Fitting a minibinder to an archaeal ribonuclease HI

How does a small helical protein hold on to a surface crowded with positive charge? Our target, a ribonuclease HI family protein from Archaea, offers a site rich in lysine and arginine, with a few hydrophobic side chains among them. Acidic partners can pair with those charges, but water competes for every such pairing, and lysine and arginine are flexible. The problem is to match charge and shape at once.

The target sequence is: MTASVSEPRNPGTGAYGYVVYDSSGKIAEGNDVVGDDVSNNFAEYSALVAALNELLRRGLTKDVTIRSDSKLLVNQMIGKWKRKKGGYLEKYEEASELAKKFERLTFEWIPREENGEADLLSRVAYERYRRSKGLPVRYSH

Our starting binder, 84 residues long, is: NEKEEEENKKVVLKEGYELLKDYRKAYKLIKDKELKKKFLKEFKELKKVVKKVEEGFSDKMADIFFDKKGESEDLYYKVLRENQ

Co-folded model of the target and the binder:
Amino acid sequence: MTASVSEPRNPGTGAYGYVVYDSSGKIAEGNDVVGDDVSNNFAEYSALVAALNELLRRGLTKDVTIRSDSKLLVNQMIGKWKRKKGGYLEKYEEASELAKKFERLTFEWIPREENGEADLLSRVAYERYRRSKGLPVRYSH
Amino acid sequence: NEKEEEENKKVVLKEGYELLKDYRKAYKLIKDKELKKKFLKEFKELKKVVKKVEEGFSDKMADIFFDKKGESEDLYYKVLRENQ
Repeated sequence: MTASVSEPRNPGTGAYGYVVYDSSGKIAEGNDVVGDDVSNNFAEYSALVAALNELLRRGLTKDVTIRSDSKLLVNQMIGKWKRKKGGYLEKYEEASELAKKFERLTFEWIPREENGEADLLSRVAYERYRRSKGLPVRYSH
Repeated sequence: NEKEEEENKKVVLKEGYELLKDYRKAYKLIKDKELKKKFLKEFKELKKVVKKVEEGFSDKMADIFFDKKGESEDLYYKVLRENQ
């Protein structure tokens, strides 16, 4: 069971996407906007929370691999890097509590080039939101 | 493991350089003198942490960097909200 999560690098508007695969193929996907003026880290952890909740809703907790293009997320979730400050603390704590409900939860970093489906879903959410507000679509470099 | 640490260093530095670039752009938007002074101080502090990462990367340095980045981002987004 593999879930991939991503967010676009966009100052201001936080959006995310995720996809879930099992041995038969893609079984779930989602995307959303989490707010204006939030950090990319907040959006990335929001993606993780959304993916974990969908897995829990489906009862899929036995052996799950989370693939993320965020080094911060992966290294914090495996305990390599610590977290003491930042606006994303609440989401990190929420993800950590959800993670306890899984029998085996593994985190793997992947480059963004290998996370295209989740990245596209996040960009779709971002673009839809910006258009609905009459705002320009912007991406950081 | 050496490859992993080099990749981690590159990611951290890229995030730092991008935020410093955003700071340089946003500085031009600020009209309030006190906010401008605070923003410049934060920019200099962020630069120091990025330089320390360049000089020697470790997990402890990553922790310090991401804490500073969070504080710097909070101020950056405040400036964007107040100077739209």

All structures and binding effects here are computed rather than measured, and only experiments could confirm them. The binder meets the target through its first and third helices. Every swap is in the binder, and each variant is made from and compared with the running best, initially the starting design.

Binder Tyr77, in the third helix, rests against the target's Gly12, Asp37, Val38 and Ser39. Does changing tyrosine 77 to phenylalanine weaken or strengthen the grip? Neither: the predicted grip is essentially unchanged, and we keep tyrosine. Phenylalanine loses Gly12 but keeps the other contacts, which suggests the hydroxyl contributes little in this pose.

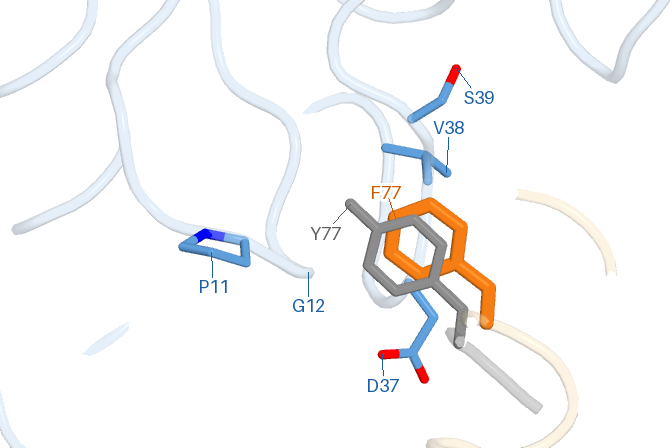
Tyrosine 77 to phenylalanine near target Gly12, Asp37, Val38 and Ser39, with the old side chain gray, the new one orange and target residues blue. Dashes in these pictures mark polar contacts in a single prediction; the text goes by what most predictions agree on, which may be fewer bonds.

Consider valine 11 to threonine, alanine 62 to valine and glutamate 71 to aspartate. The original residues touch the target's Lys71, Trp81 and Lys85 respectively, the last through a salt bridge. Does this raise, lower or preserve binding? It lowers predicted binding sharply, and no reliable pose emerges. A branched valine might crowd Trp81, but we cannot separate the three swaps.

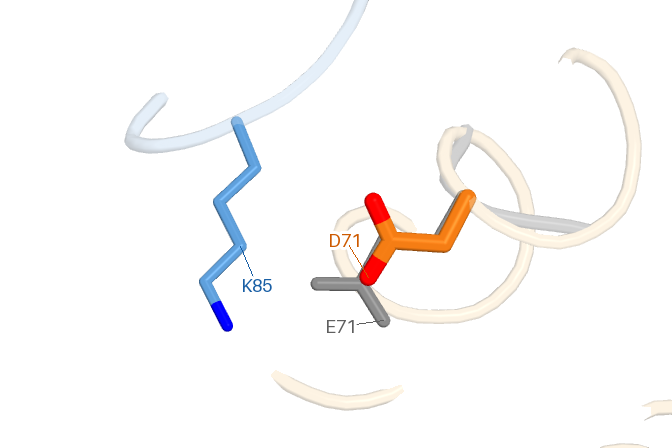
Glutamate 71 to aspartate beside target Lys85, with the variant laid onto the earlier pose.

What is the verdict on asparagine 8 to serine, glutamate 18 to leucine and phenylalanine 66 to serine? On the target, Asn8 hydrogen-bonds to Lys71 and touches Trp81, Glu18 pairs with Arg9, and Phe66 lies against Leu72 and Trp81. Unfavorable: predicted binding is far weaker, and the binder's placement is uncertain. Plausibly, two small serines leave the target's hydrophobic patch uncovered, though a salt bridge is sacrificed too.

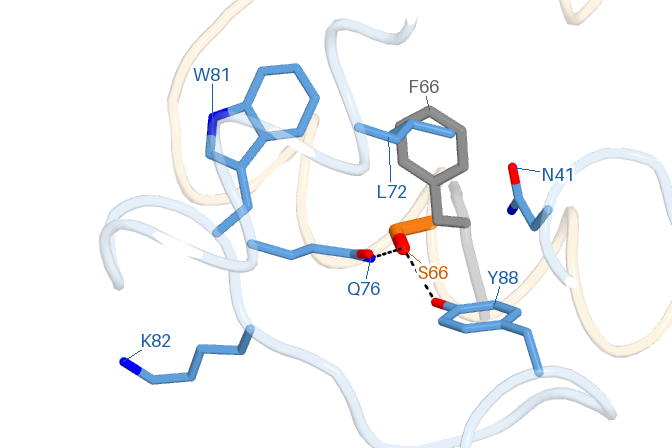
Phenylalanine 66 to serine near target Leu72, Trp81 and Tyr88.

Would aspartate 63 to tryptophan, phenylalanine 66 to leucine and aspartate 67 to glutamate leave the binder binding any differently? Asp63 and Asp67 hydrogen-bond to the target backbone at Lys82 and Lys85, flanking Phe66 on its hydrophobic patch. Yes, it is predicted to bind much more weakly, with no trustworthy pose. Tryptophan cannot accept a hydrogen bond as a carboxylate does, and leucine lacks a flat ring; either could matter.

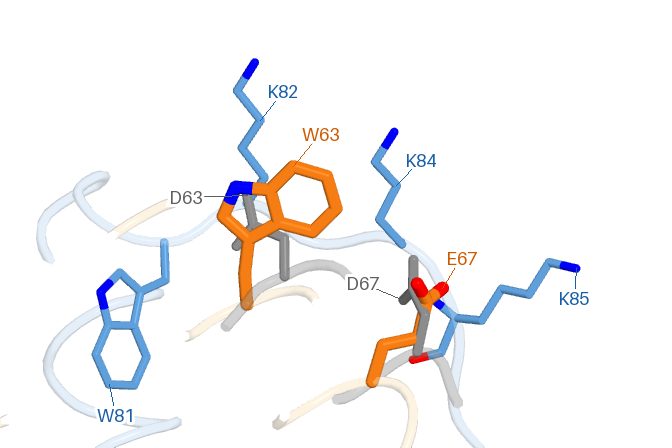
Aspartate 63 to tryptophan and aspartate 67 to glutamate beside target Trp81, Lys82, Lys84 and Lys85.

Would you expect glutamate 7 to lysine, aspartate 59 to glutamate and tyrosine 77 to glutamate to destabilise the complex? Glu7 pairs with target Lys71, Asp59 pairs with Lys80 and hydrogen-bonds to Trp81, and Tyr77 touches the stretch from Asp37 to Ser39. Yes, the complex is predicted to be greatly destabilised, and its geometry is unresolved. Repulsion may contribute, since the starting pose would put lysine near Lys71 and glutamate near Asp37.

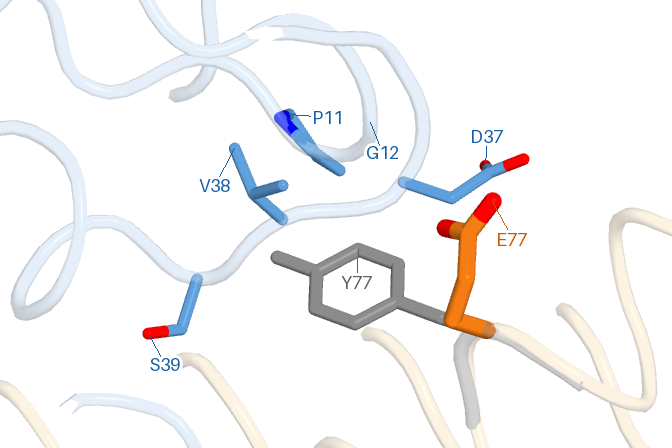
Tyrosine 77 to glutamate near target Gly12, Asp37 and Ser39, laid onto the earlier pose.

Now take lysine 10 to glutamate, aspartate 59 to glutamate and tyrosine 77 to methionine. Lys10 has no steady contact, Asp59 holds target Lys80 and Trp81, and Tyr77 lies by Gly12 and Asp37. Relative to the running best, is this variant tighter or looser? Looser, by prediction. Without a dependable pose, we cannot say which swap is responsible.

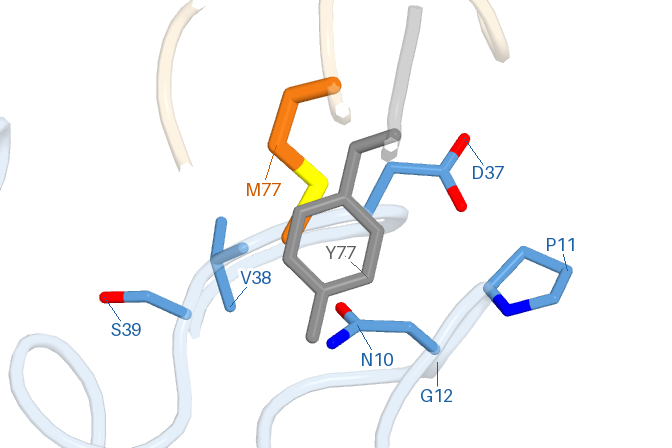
Tyrosine 77 to methionine near target Pro11, Gly12, Asp37 and Ser39.

Glu5 and Asp59 both form salt bridges with target Lys80, while Glu15 has no regular partner. Do glutamate 5 to isoleucine, glutamate 15 to asparagine and aspartate 59 to alanine weaken or strengthen the grip? They weaken the predicted grip greatly, leaving no convincing arrangement. Three negative charges disappear, including both partners of Lys80, which is probably costly against so basic a site.

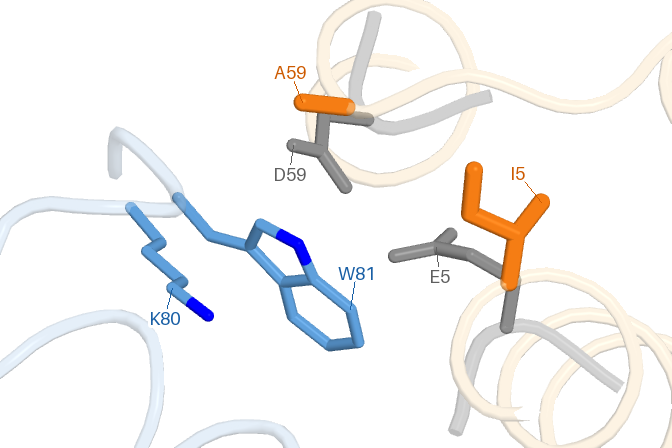
Aspartate 59 to alanine and glutamate 5 to isoleucine beside target Lys80 and Trp81.

Consider aspartate 59 to glutamate alone, at the residue linking target Lys80 and Trp81. Does it raise, lower or preserve binding? It plainly lowers predicted binding, and the pose becomes uncertain. The charge is the same, so we infer that length matters: one extra methylene may keep the carboxylate from serving both partners. This swap could also account for part of the losses in the two earlier variants containing it.

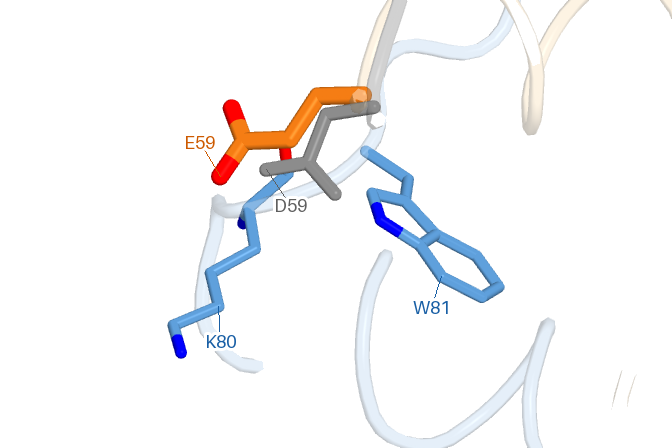
Aspartate 59 to glutamate beside target Lys80 and Trp81.

What is the verdict on aspartate 59 to tryptophan, alanine 62 to tryptophan and tyrosine 77 to leucine? The first two positions touch target Trp81, and the third touches Asp37 and its neighbours. Unfavorable: computed binding falls steeply, with no credible pose. Two bulky rings may not fit where small residues sat, and the carboxylate at 59 is gone as well.

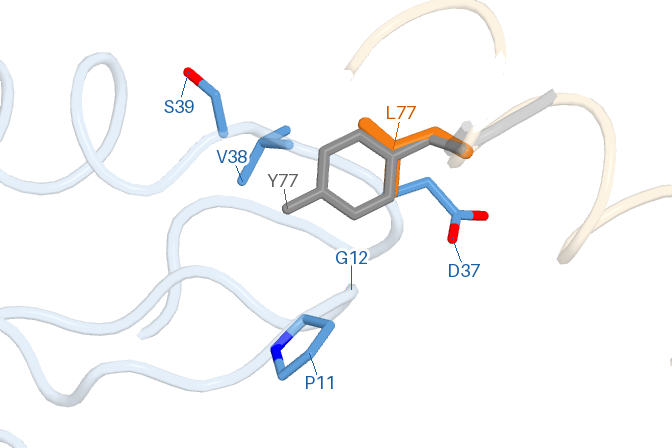
Tyrosine 77 to leucine near target Gly12, Asp37 and Val38, laid onto the earlier pose.

Would aspartate 63 to glutamate, aspartate 67 to tryptophan and glutamine 84 to glutamate make the binder bind differently? Asp63 bonds to the target's Lys82 backbone, Asp67 touches Lys84 and Lys85, and the terminal Gln84 has no lasting contact. Yes, it is predicted to bind more strongly, and all three swaps enter the running best.

The pose shifts. Glu63 keeps the backbone bond and touches Trp81, Trp67 lies against the target's Leu72, Lys84 and Tyr88, and Glu84 forms salt bridges with Arg130 and Arg138. Binder Val11 reaches Trp109, while Glu5 and Glu7 lose their salt bridges. More buried surface and a new charged anchor probably outweigh those losses, though no single swap can claim the gain.

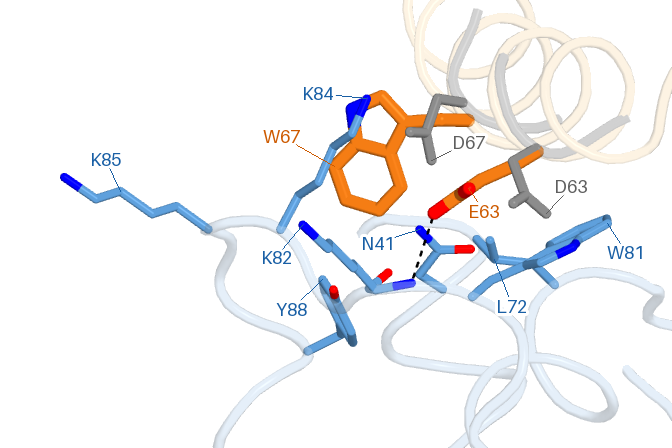
Aspartate 67 to tryptophan and aspartate 63 to glutamate near target Leu72, Trp81, Lys82, Lys84 and Tyr88, with the old binder laid onto the new pose.

Ala62 still touches target Trp81, Asp74 touches Ser39, and Tyr77 now lies against Arg9, Asn10, Pro11 and Ser140. Would you expect alanine 62 to tryptophan, aspartate 74 to asparagine and tyrosine 77 to histidine to destabilise the complex? Yes, severely in the prediction, which settles on no clear pose. Every variant enlarging Ala62 has fared badly, suggesting little room there, but each carried other swaps.

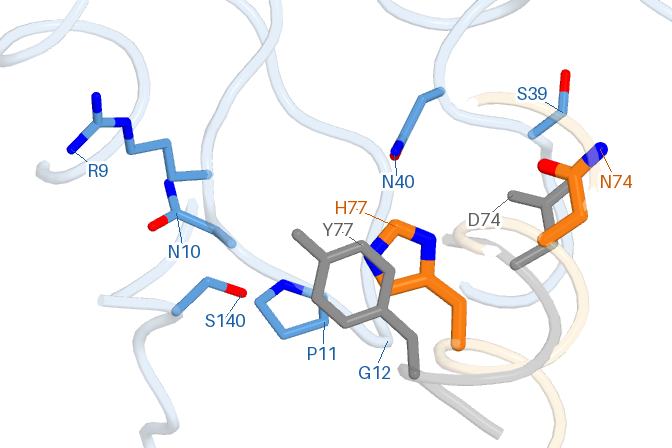
Tyrosine 77 to histidine and aspartate 74 to asparagine near target Arg9, Pro11, Ser39 and Ser140.

Is a variant with lysine 14 to glutamine, lysine 52 to glutamate and glutamate 71 to leucine tighter or looser than the running best? Lys14 pairs with target Glu113; the other two have no steady partner in this pose. Tighter, the prediction says, so we carry all three forward. None of the new residues makes a persistent contact. Elsewhere, binder Glu7 regains Lys71 and Asp22 bonds to the His141 backbone, while Trp67 leaves Leu72 and Tyr88. The contacts offer no direct explanation, but a more negative binder may suit this positive site.

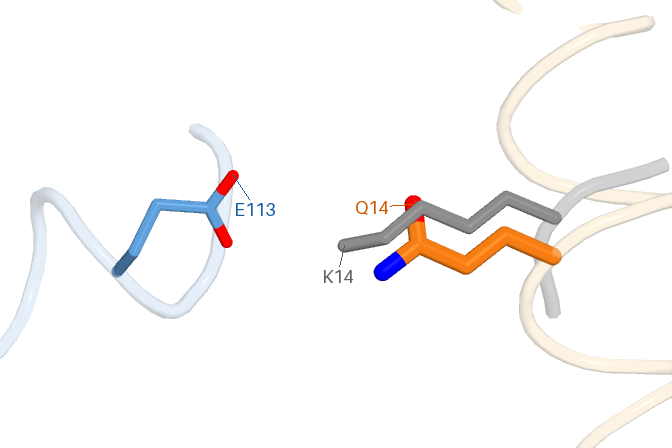
Lysine 14 to glutamine near target Glu113.

Do leucine 19 to arginine, glutamate 63 to histidine and glutamate 73 to glutamine weaken or strengthen the grip? Leu19 has no steady contact, Glu63 holds target Trp81 and the Lys82 backbone, and Glu73 hydrogen-bonds to Asn40. They weaken the modelled grip greatly, and the placement becomes unreliable. Losing two acids while adding a base may reduce attraction, and histidine may not keep the backbone bond.

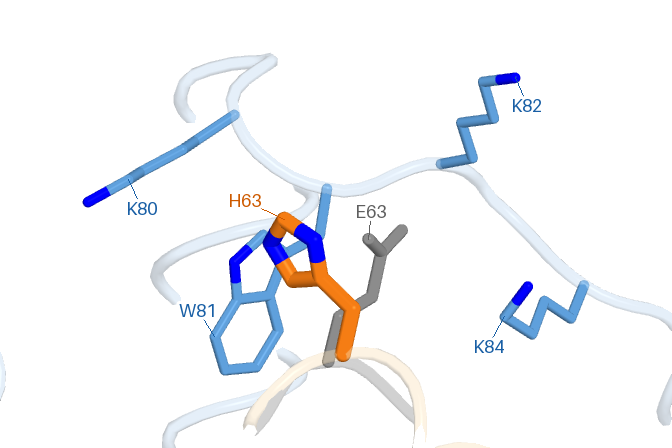
Glutamate 63 to histidine near target Trp81 and Lys82, laid onto the earlier pose.

Consider glutamate 4 to glutamine, leucine 19 to alanine and asparagine 83 to arginine. Glu4 currently pairs with target Lys80, Leu19 lacks a partner, and Asn83 grazes Arg138. Does this raise, lower or preserve binding? It lowers predicted binding by a wide margin. The pose shifts, Gln4 only brushes Lys71 and Lys80, and the binder's new Arg83 sits close to target Arg138. A lost salt bridge and added repulsion are likely causes.

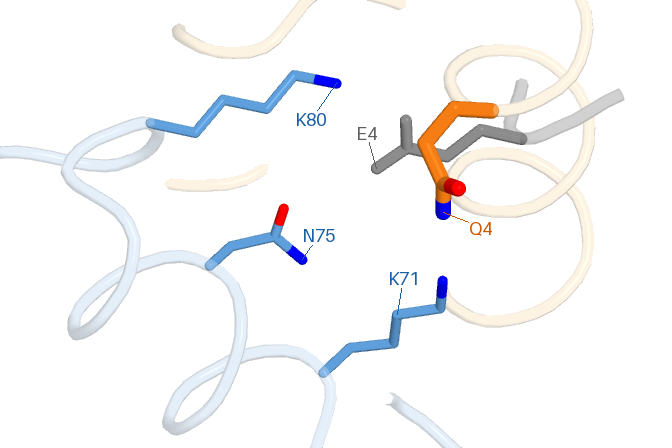
Glutamate 4 to glutamine near target Lys71, Asn75 and Lys80.

What is the verdict on glutamate 18 to glycine, at a residue that pairs with target Arg9 and touches His141? Indifferent: predicted binding hardly changes, and glutamate stays. Glycine makes only glancing contact with His141 and can form no salt bridge, so that pairing apparently adds little.

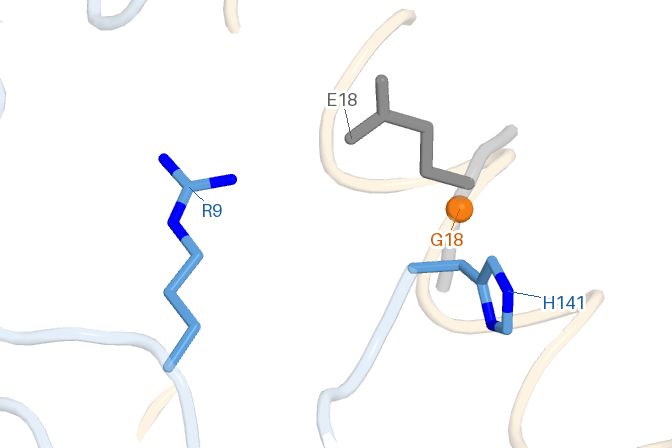
Glutamate 18 to glycine beside target Arg9 and His141.

Would leucine 19 to lysine, glutamate 73 to aspartate and glutamate 84 to aspartate change how the binder binds? Leu19 has no regular contact, Glu73 bonds to target Asn40, and Glu84 pairs with Arg130 and touches Pro136. Yes, it is expected to bind more weakly. Asp84 pairs with both Arg130 and Arg138, but Asp73 scarcely reaches Asn40, and binder residues 7, 8 and 11 lose contact with Lys71. Those losses and the added positive charge may outweigh the extra salt bridge.

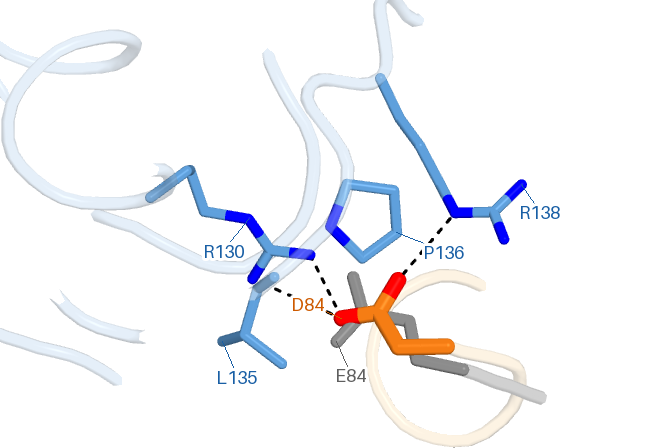
Glutamate 84 to aspartate near target Arg130, Pro136 and Arg138.

Would you expect lysine 10 to glutamate alone, at a first-helix position with no steady target contact, to destabilise the complex? No, the complex is predicted to be greatly stabilised, and this variant becomes the running best. Glu10 makes no steady contact either. Elsewhere, Glu5 replaces Glu4 opposite target Lys80 and Asn8 returns to Trp81, while Phe66 loses Lys71 and Trp67 loses Lys84. The likely reason is longer-range electrostatics, as the binder's charge drops by two units. The same swap appeared earlier in a looser variant, where glutamate at 59 may have masked any benefit.

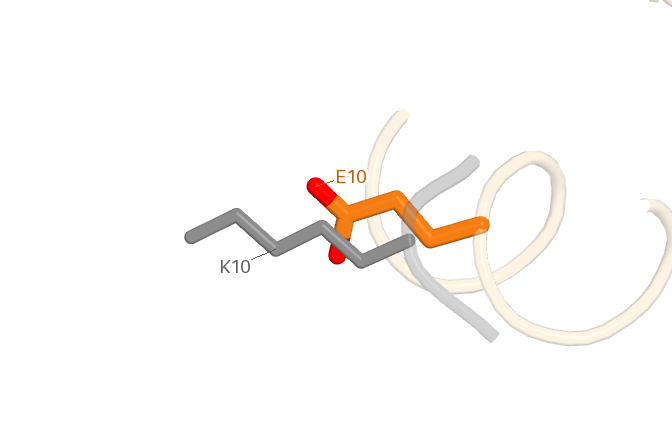
Lysine 10 to glutamate, with no target residue close enough to be drawn.

That variant is the best overall, with a confidently modelled interface and predicted binding far stronger than at the start. It carries Glu10, Gln14, Glu52, Glu63, Trp67, Leu71 and Glu84.

Its sequence is: NEKEEEENKEVVLQEGYELLKDYRKAYKLIKDKELKKKFLKEFKELKKVVKEVEEGFSDKMAEIFFWKKGLSEDLYYKVLRENE

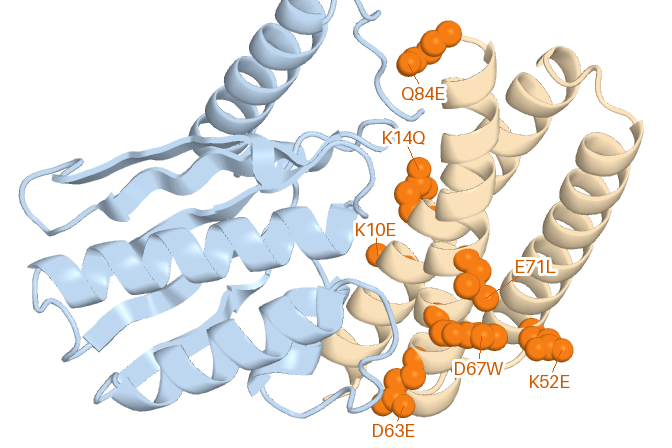
The final complex, with the target pale blue, the binder pale orange and side chains that differ from the start as orange spheres.

So what does this target want from a binder? The predictions favor a snug fit around target Trp81, supplied by binder Asn8, Asp59, a small Ala62, Glu63 and an aromatic Phe66 that also covers Leu72. Aspartate at 59 has the most direct support, since even glutamate falls short. Val11 provides hydrophobic contact with target Lys71 and Trp109, and Trp67 lies along target Arg83 and Lys85. At 77, tyrosine or, in the starting pose, phenylalanine serves.

Around that core, the predictions favor acids: binder Glu5 for target Lys80, Glu7 for Lys71, Glu84 for Arg130 and Arg138, Asp22 for His141, and Glu10 even without direct contact. Binder Arg81 suits the local exception, target Asp37, while Glu18 appears dispensable. They disfavor replacing Asp59 and, judging from combined swaps only, enlarging Ala62, giving up the ring at 66, or placing positive charge near the target's lysines and arginines.